The target is a bacterial protein containing a polymerase beta nucleotidyltransferase domain. Its binding site is a largely hydrophobic surface of helices and a strand, bordered by charged side chains.

Target sequence: MVYTIDELREFIEPIARKYRLRAVYLFGSYARNNATDSSDVDILVDREGSVIRSMFDMGGLYADLCDNIGREVDLVTTQTLEQKSTQERMPWFVDNLQKEKVKIYEQR

Starting binder, a nanobody: QLQLVESGGGLVQAGGSMRLSCAASGSLSGYLVGWHRQAPGKQRELVAAILGDDLNYDDSVKGRFTISRDNTKNTVYLQMNSLKVEDTAVYYCARYDNDVSMRAYWGQGTQVTVSS

Co-folded model of the target and the binder:
């Protein structure tokens, strides 16, 4: 089954509030509207000002996302995407993600 | 393909102890490795994690559970003491890749049942 963006928003929004994420975006096949039954859900999170302080918290976030969505997730943070080393190593990934991303949640 | 196999689960009386093992087909060194659990009708929750020398625990298990690692055996352990009925769950091991994208590789789980 391929989720709609509205369904993904409903699955993700309570988790985004729990962790006080600043924003959440989809990228990859769901953002491009070409997902299949086997597609992972590719998620970019902006955790600035959130409750996340450690990799333990990131592990909790990851598990909550997987459980609520019922699918495997590829989770990227805006902080990692903005790192110089990431941009140098994967310039096309960074560029494509920034162009295709779809915001599904934003803190007020 | 990385494979994770949990073992050591079973039936135990409240107050008892049990040790779970997570054996990996590849290296666990340098990765975040976590024990999660999922009780019937509940969401899966991260209860313990190890990254290098950093150990972290959920408050519900702190002081009762201990995570440890043997890199020579590619194995992570969860020592569970003073078990409560509320600890009944399927316990899963996960290794997280966390270069640019974070992704977990899960084991199949092992059942822990704590009887009163």
């Amino acid at each position: 089954m391929v989720y709609t963006i509205d369904e993904l928003r409903e699955f993700i929004e309570p988790i985004a509030r729990k962790y006080r994420l600043r924003a959440v975006y989809l990228f990859g096949s769901y953002a491009r509207n070409n997902a299949t039954d086997s597609s992972d859900v590719d998620i970019l999170v902006d955790r600035e000002g959130s409750v996340i302080r450690s990799m333990f918290d990131m592990g909790g976030l990851y598990a909550d996302l997987c459980d609520n969505i019922g699918r495997e997730v590829d989770l990227v943070t805006t902080q990692t995407l903005e790192q110089k080393s990431t941009q140098e190593r994967m310039p096309w990934f960074v560029d494509n993600l920034q162009k295709e991303k779809v915001k599904i949640y934003e803190q007020r | 393909q990385l494979q994770l196999v949990e073992s050591g689960g079973g039936l135990v009386q409240a107050g008892g102890s049990m040790r779970l093992s997570c054996a990996a087909s590849g290296s666990l060194s340098g990765y975040l490795v976590g024990w999660h659990r999922q009780a019937p009708g509940k969401q899966r929750e991260l209860v313990a994690a190890i990254l290098g020398d950093d150990l972290n625990y959920d408050d519900s298990v702190k002081g009762r559970f201990t995570i440890s690692r043997d890199n020579t055996k590619n194995t992570v352990y969860l020592q569970m003491n003073s078990l409560k009925v509320e600890d009944t769950a399927v316990y899963y091991c996960a290794r997280y890749d966390n270069d640019v994208s974070m992704r977990a590789y899960w084991g199949q789980g092992t059942q822990v049942t704590v009887s009163s």

Numbering is sequential along each chain, rather than by an antibody scheme. The nanobody's CDR1, CDR2 and framework cover a helical stretch from target Met55 to Asn68, while CDR3 also reaches the strand around target Leu75 and a patch around target Phe93. Below, target residues are marked as such; all others are the binder's.

None of these binders was made or tested, so structures and outcomes alike are predictions. Each variant is built from, and compared with, the best design so far.

## Variant 1

Asn56 in CDR2 rests against target Phe56, while Arg103 in CDR3 forms salt bridges with target Asp40 and Asp74 and touches target Glu72. What does Asn56Gly/Arg103Lys do?

Result: Predicted binding is reduced. Gly56 only grazes the ring, and Lys103 keeps the bridges but loses target Glu72. Thinner packing at either position may be responsible.

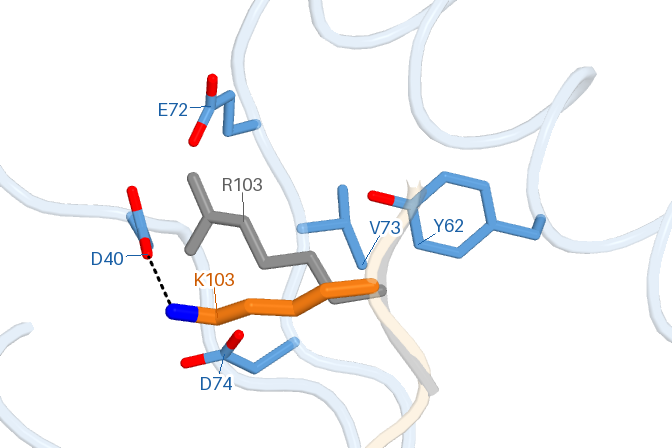
Arg103Lys near target Asp40, Glu72 and Asp74, with the old side chain gray, the new one orange and target residues blue. Each close-up shows one of several predicted models, with close polar atoms joined by dashes; a bond that most other predictions lack is treated as absent in the text.

## Variant 2

In CDR3, Asp99 pairs with target Arg89, and Ser101 skims the target strand from Asp74 to Val76. How does Asp99Glu/Ser101Asn fare?

Result: It ranks far lower, with no reliable binding pose. Charge is conserved, so the longer side chains may fit poorly.

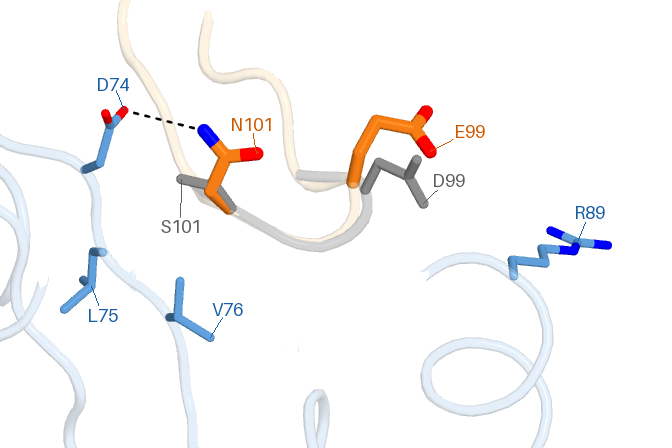
Asp99Glu/Ser101Asn with target Asp74, Leu75, Val76 and Arg89.

## Variant 3

CDR3's Val100 nestles among target Thr86, Met90 and Phe93. Met102 contacts target Met58, Tyr62 and Leu75, sharing a backbone hydrogen bond with the last. What follows from Val100Trp/Met102Asn?

Result: A large predicted loss follows, and the binder cannot be placed with confidence. Tryptophan may be too bulky, or asparagine too polar for its hydrophobic surroundings.

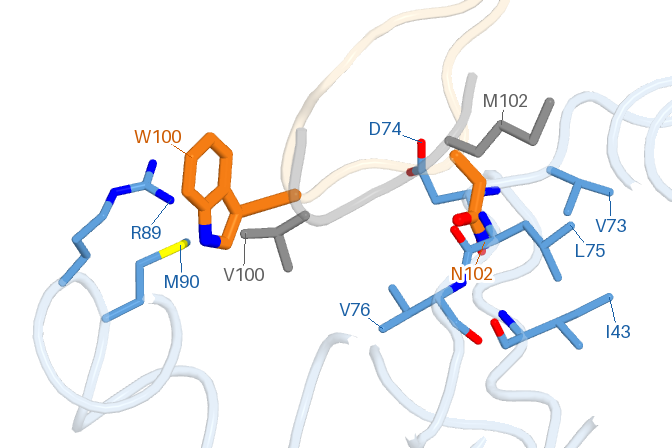
Val100Trp/Met102Asn laid onto the earlier pose, near target Leu75, Arg89 and Met90.

## Variant 4

Tyr96 in CDR3 lies against target Gly59 and Tyr62, and Ser101 brushes the target strand. How does Tyr96Ile/Ser101Asn compare?

Result: It is predicted to bind worse. Asn101 hydrogen-bonds to target Asp74, but Ile96 loses target Tyr62, and framework Leu46 loses its helix contacts. These losses probably outweigh the new bond and added packing elsewhere on target Phe56.

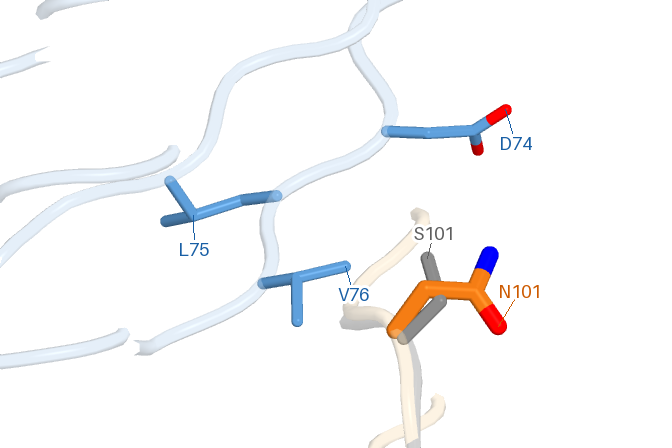
Ser101Asn beside target Asp74, Leu75 and Val76.

## Variant 5

Ala104 in CDR3 sits against target Tyr62 and hydrogen-bonds to it through the backbone; Asn56 meets target Phe56. What is expected of Asn56Asp/Ala104Gln?

Result: The pair is expected to hurt greatly, leaving no dependable pose. Glutamine may crowd the tyrosine, or aspartate's charge may be unwelcome beside the phenylalanine.

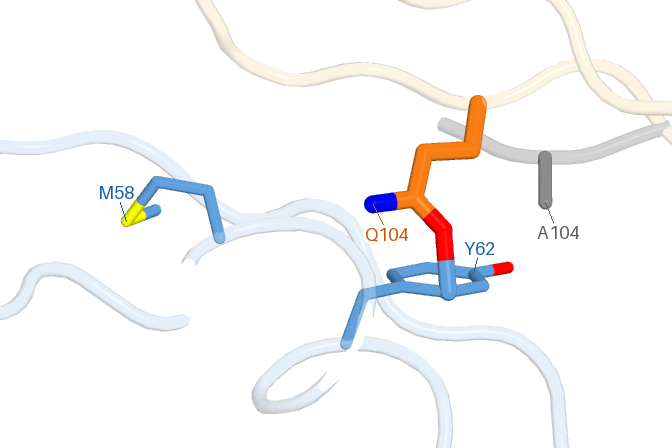
Ala104Gln with target Met58 and Tyr62.

## Variant 6

Leu32 in CDR1 contacts target Met55, and Asp58 in CDR2 just reaches target Phe56. What happens with Leu32Phe/Asp58Tyr?

Result: Predicted binding is improved, and both changes carry forward. The new residues keep their predecessors' contacts, while Leu51 loosens from target Met55. An aromatic ring may suit that methionine's polarizable sulfur, but the contacts do not settle the cause.

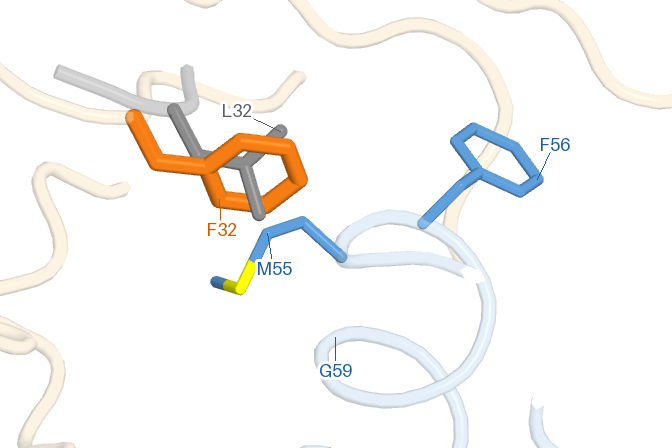
Leu32Phe near target Met55, Phe56 and Gly59.

## Variant 7

Tyr96 meets target Gly59 and Tyr62, and nearby Asn98 leans on target Met55. Where does Tyr96Phe/Asn98Asp rank?

Result: It ranks far lower and lacks a credible pose. The tyrosine hydroxyl may matter, or placing a charge against methionine may be costly.

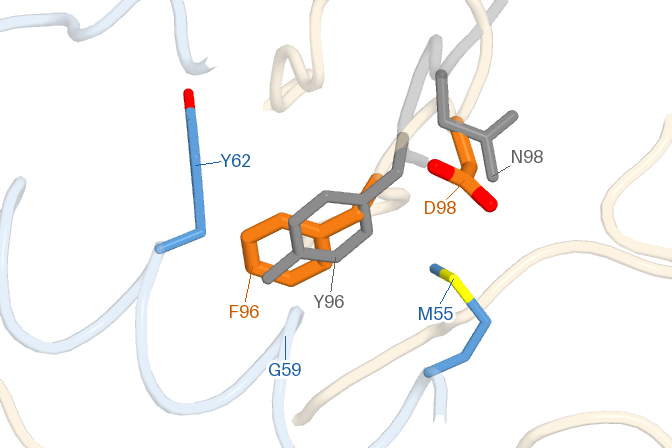
Tyr96Phe/Asn98Asp with target Met55, Gly59 and Tyr62.

## Variant 8

Tyr57 in CDR2 grazes target Phe56, while Val100 now contacts target Thr80, Thr86, Met90 and Phe93. What does Tyr57Met/Val100Ser do?

Result: Predicted binding is sharply reduced, and the pose is uncertain. Small, polar serine plausibly leaves the hydrophobic patch uncovered, though Met57 may contribute.

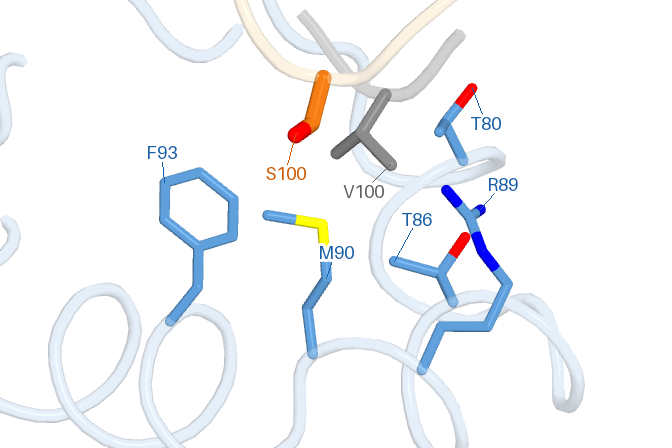
Val100Ser laid onto the earlier pose, among target Thr80, Thr86, Met90 and Phe93.

## Variant 9

With Tyr57 at the edge of target Phe56 and Tyr96 against target Gly59 and Tyr62, how does Tyr57Trp/Tyr96Leu fare?

Result: This is a predicted loss. Trp57 stays peripheral. Leu96 keeps target Tyr62 but loses target Gly59, and framework Leu46 and Trp106 also shed contacts there. Leucine may cover this helix less well than a flat ring.

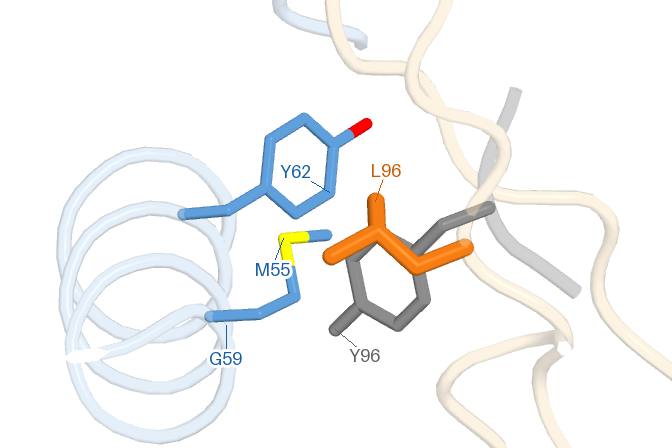
Tyr96Leu near target Met55, Gly59 and Tyr62.

## Variant 10

Tyr57 has only a glancing contact with target Phe56, and Asp99 forms a salt bridge with target Arg89. What follows from Tyr57Arg/Asp99Ser?

Result: The variant is predicted to bind much worse. Arg57 settles against the phenylalanine, but Ser99 finds no lasting partner. The missing salt bridge is a likely cause, alongside lost Leu46 and Trp106 contacts.

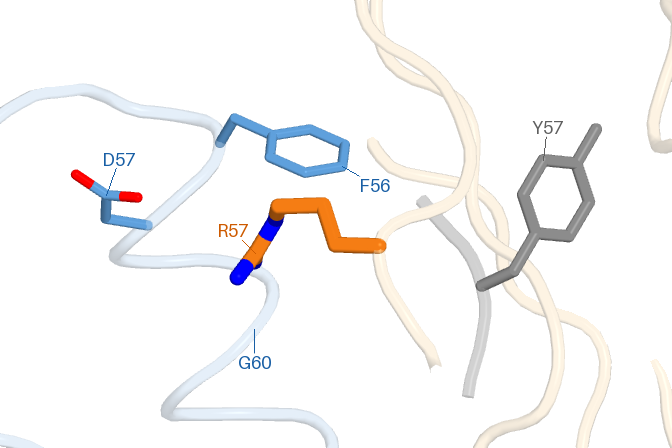
Tyr57Arg near target Phe56, Asp57 and Gly60, with the old binder laid onto the new pose.

## Variant 11

Phe32 rests on target Met55, and Asn56 on target Phe56. How does Phe32Leu/Asn56Leu compare?

Result: It ranks lower. Both leucines contact target Phe56, as do Leu51 and Asp54, but Leu46 leaves the helix and Met102 loses its packing against target Leu75. Gathering around one ring may compromise the fit elsewhere.

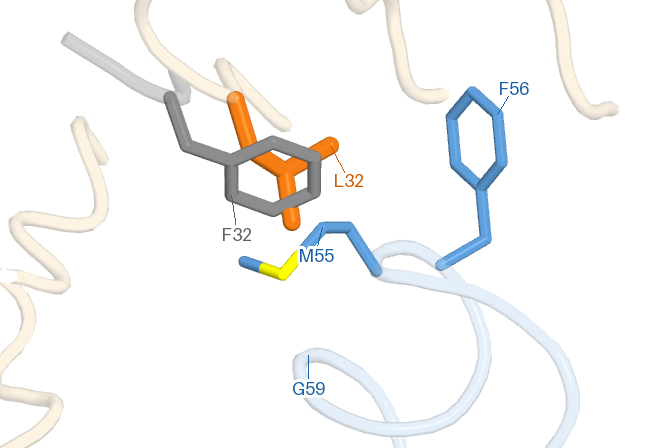
Phe32Leu beside target Met55, Phe56 and Gly59.

## Variant 12

Phe32 touches target Met55, and Ala104 adjoins target Tyr62. What is expected of Phe32Leu/Ala104Val?

Result: The predicted loss is large, with no trustworthy pose. Leu32 allowed a pose in earlier designs, so crowding by branched Val104 seems the likelier cause.

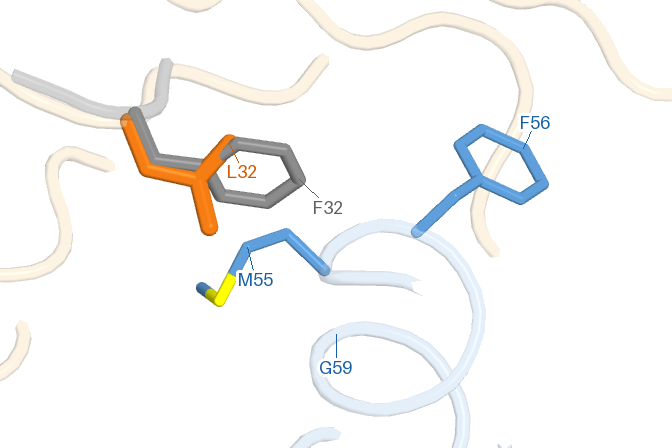
Phe32Leu laid onto the earlier pose, near target Met55, Phe56 and Gly59.

## Variant 13

Leu51 in CDR2 now only brushes target Met55, and Ser101 hydrogen-bonds to target Asp74. What does Leu51Glu/Ser101Ala do?

Result: The pair is expected to help, and both changes are kept. Glu51 remains marginal, Ala101 skims the strand without the hydrogen bond, and Phe32 gains target Phe56. That extra packing may be worth more than a bond that water could replace.

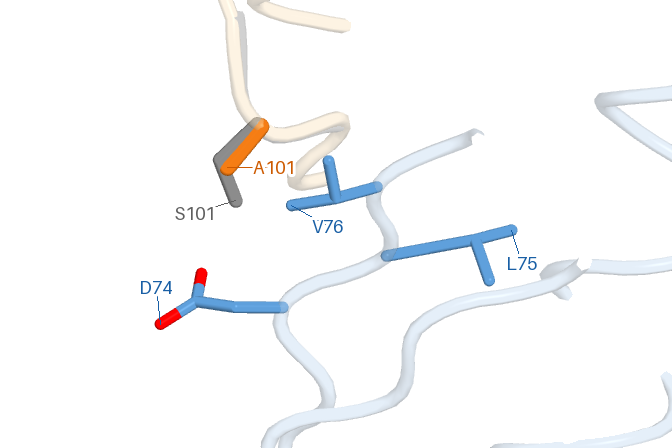
Ser101Ala beside target Asp74, Leu75 and Val76.

## Variant 14

Tyr96 and Ala104 both contact target Tyr62, and Tyr96 also covers target Gly59. Where does Tyr96Leu/Ala104His rank?

Result: It ranks far lower, and no convincing pose emerges. Leu96 retained a pose in variant 9, which suggests that histidine is too large for position 104.

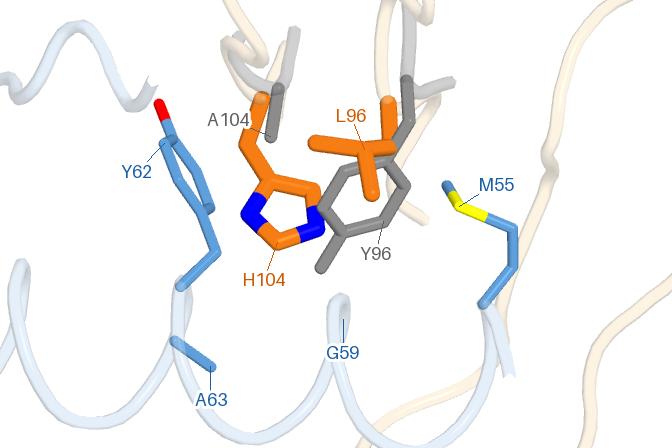
Tyr96Leu/Ala104His with target Gly59, Tyr62 and Ala63.

## Variant 15

Asn56 contacts target Phe56, and Arg103 currently forms salt bridges with target Asp40, Glu72 and Asp74. What happens with Asn56Val/Arg103His?

Result: Predicted binding is greatly reduced. Val56 keeps the ring contact, though Ala49 loses it. His103 touches target Glu72 and hydrogen-bonds to target Asp74 and the target Val73 backbone, but mostly neutral histidine probably cannot replace the salt bridges.

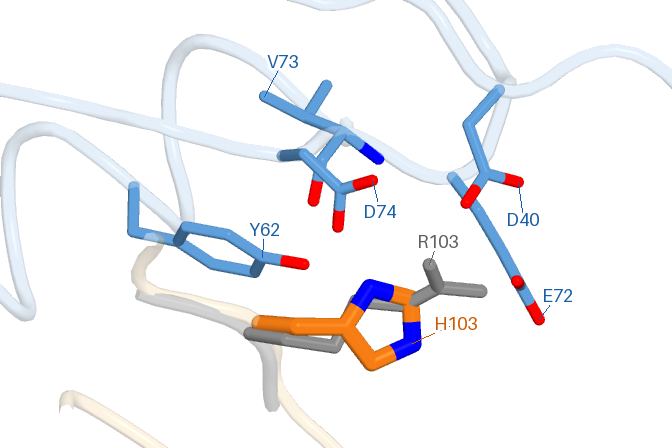
Arg103His among target Asp40, Glu72, Val73 and Asp74.

## Variant 16

Glu51 lightly touches target Met55, while Arg103 engages the same acidic cluster. How does Glu51Phe/Arg103Lys fare?

Result: It is predicted to bind far worse. Phe51 makes no stable contact and Lys103 retains the salt bridges, so the contacts explain little. An exposed hydrophobic ring or the loss of arginine's broad hydrogen-bonding tip could be responsible.

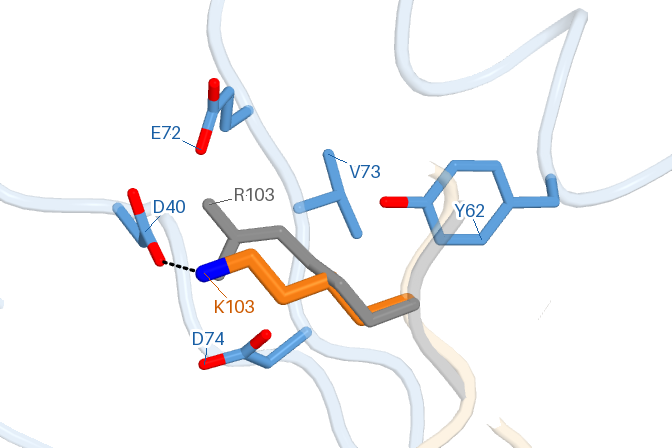
Arg103Lys near target Asp40, Glu72 and Asp74.

## Variant 17

Asn56 lies against target Phe56, which Tyr58 scarcely reaches. What follows from Asn56Ser/Tyr58Asp?

Result: A predicted gain makes this the best design so far, with the original Asp58 restored. Ser56 holds the ring contact and Asp58 stays peripheral, leaving the gain unexplained by contacts. Tyr58 appears dispensable.

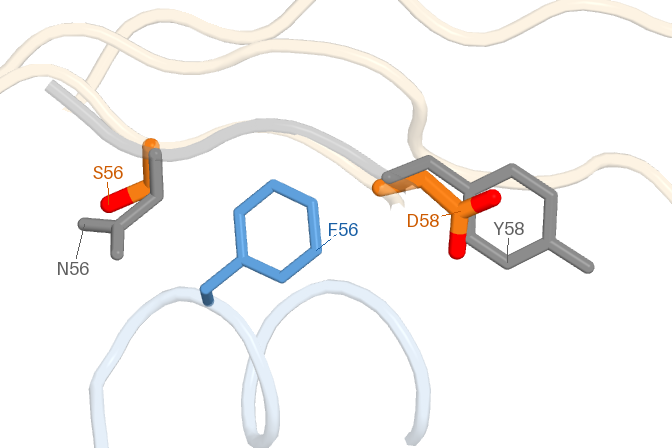
Asn56Ser/Tyr58Asp beside target Phe56.

## Variant 18

Ser56 contacts target Phe56; Arg103 pairs with target Asp40 and Asp74 and lies along target Glu72. What does Ser56Asn/Arg103Ser do?

Result: It is expected to hurt considerably. Asn56 keeps the ring contact, but Ser103 merely grazes target Tyr62, Val73 and Asp74. Losing charge and reach at position 103 is probably the main cost.

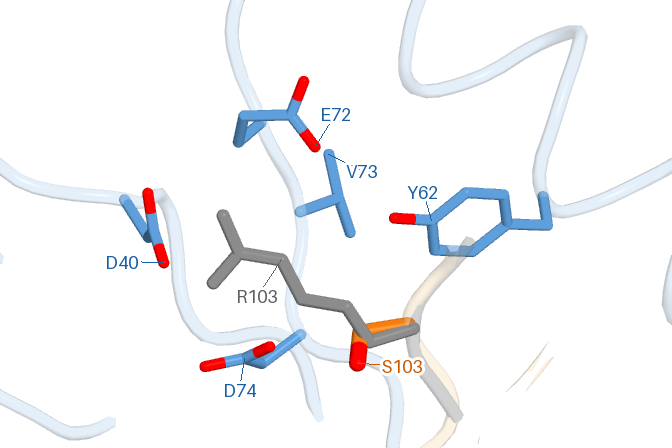
Arg103Ser with target Asp40, Tyr62, Glu72 and Asp74.

## What the target wants

The best design overall is variant 17, which carries Leu32Phe/Leu51Glu/Asn56Ser/Ser101Ala. It is predicted to bind far better than the start, with a confidently modelled interface.

Final sequence: QLQLVESGGGLVQAGGSMRLSCAASGSLSGYFVGWHRQAPGKQRELVAAIEGDDLSYDDSVKGRFTISRDNTKNTVYLQMNSLKVEDTAVYYCARYDNDVAMRAYWGQGTQVTVSS

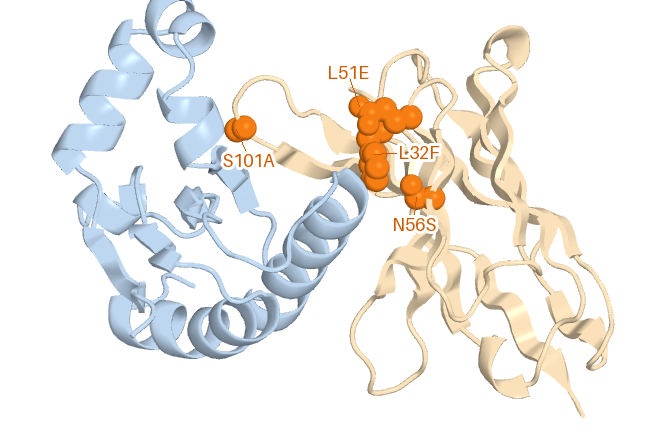
The final complex, with the target pale blue, the binder pale orange and side chains that differ from the start as orange spheres.

The predictions favor preserving the core contacts of CDR3: tyrosine at 96 against target Gly59 and Tyr62, aspartate at 99 for target Arg89, and arginine at 103 for target Asp40 and Asp74. They also favor hydrophobic Val100 against target Met90 and Phe93, flexible Met102 beside target Leu75, and small Ala104 next to target Tyr62.

Around target Met55 and Phe56, the preferred combination has aromatic Phe32, small Ser56 and neutral Asn98, with Ala49 and framework Leu46 adding packing. Framework Trp106 meets target Tyr62, and Gln43 and Arg44 make polar contacts with target Asn68 and Asp67. Glu51 and Ala101 are accepted at positions with little contact.

Because changes came in pairs, individual preferences remain inferences. The predictions argue against enlarging position 104, putting polar residues at 100 or 102, and removing the charge at 99 or 103. Even conservative changes at 96, 99 and 103 appear only in variants that rank lower.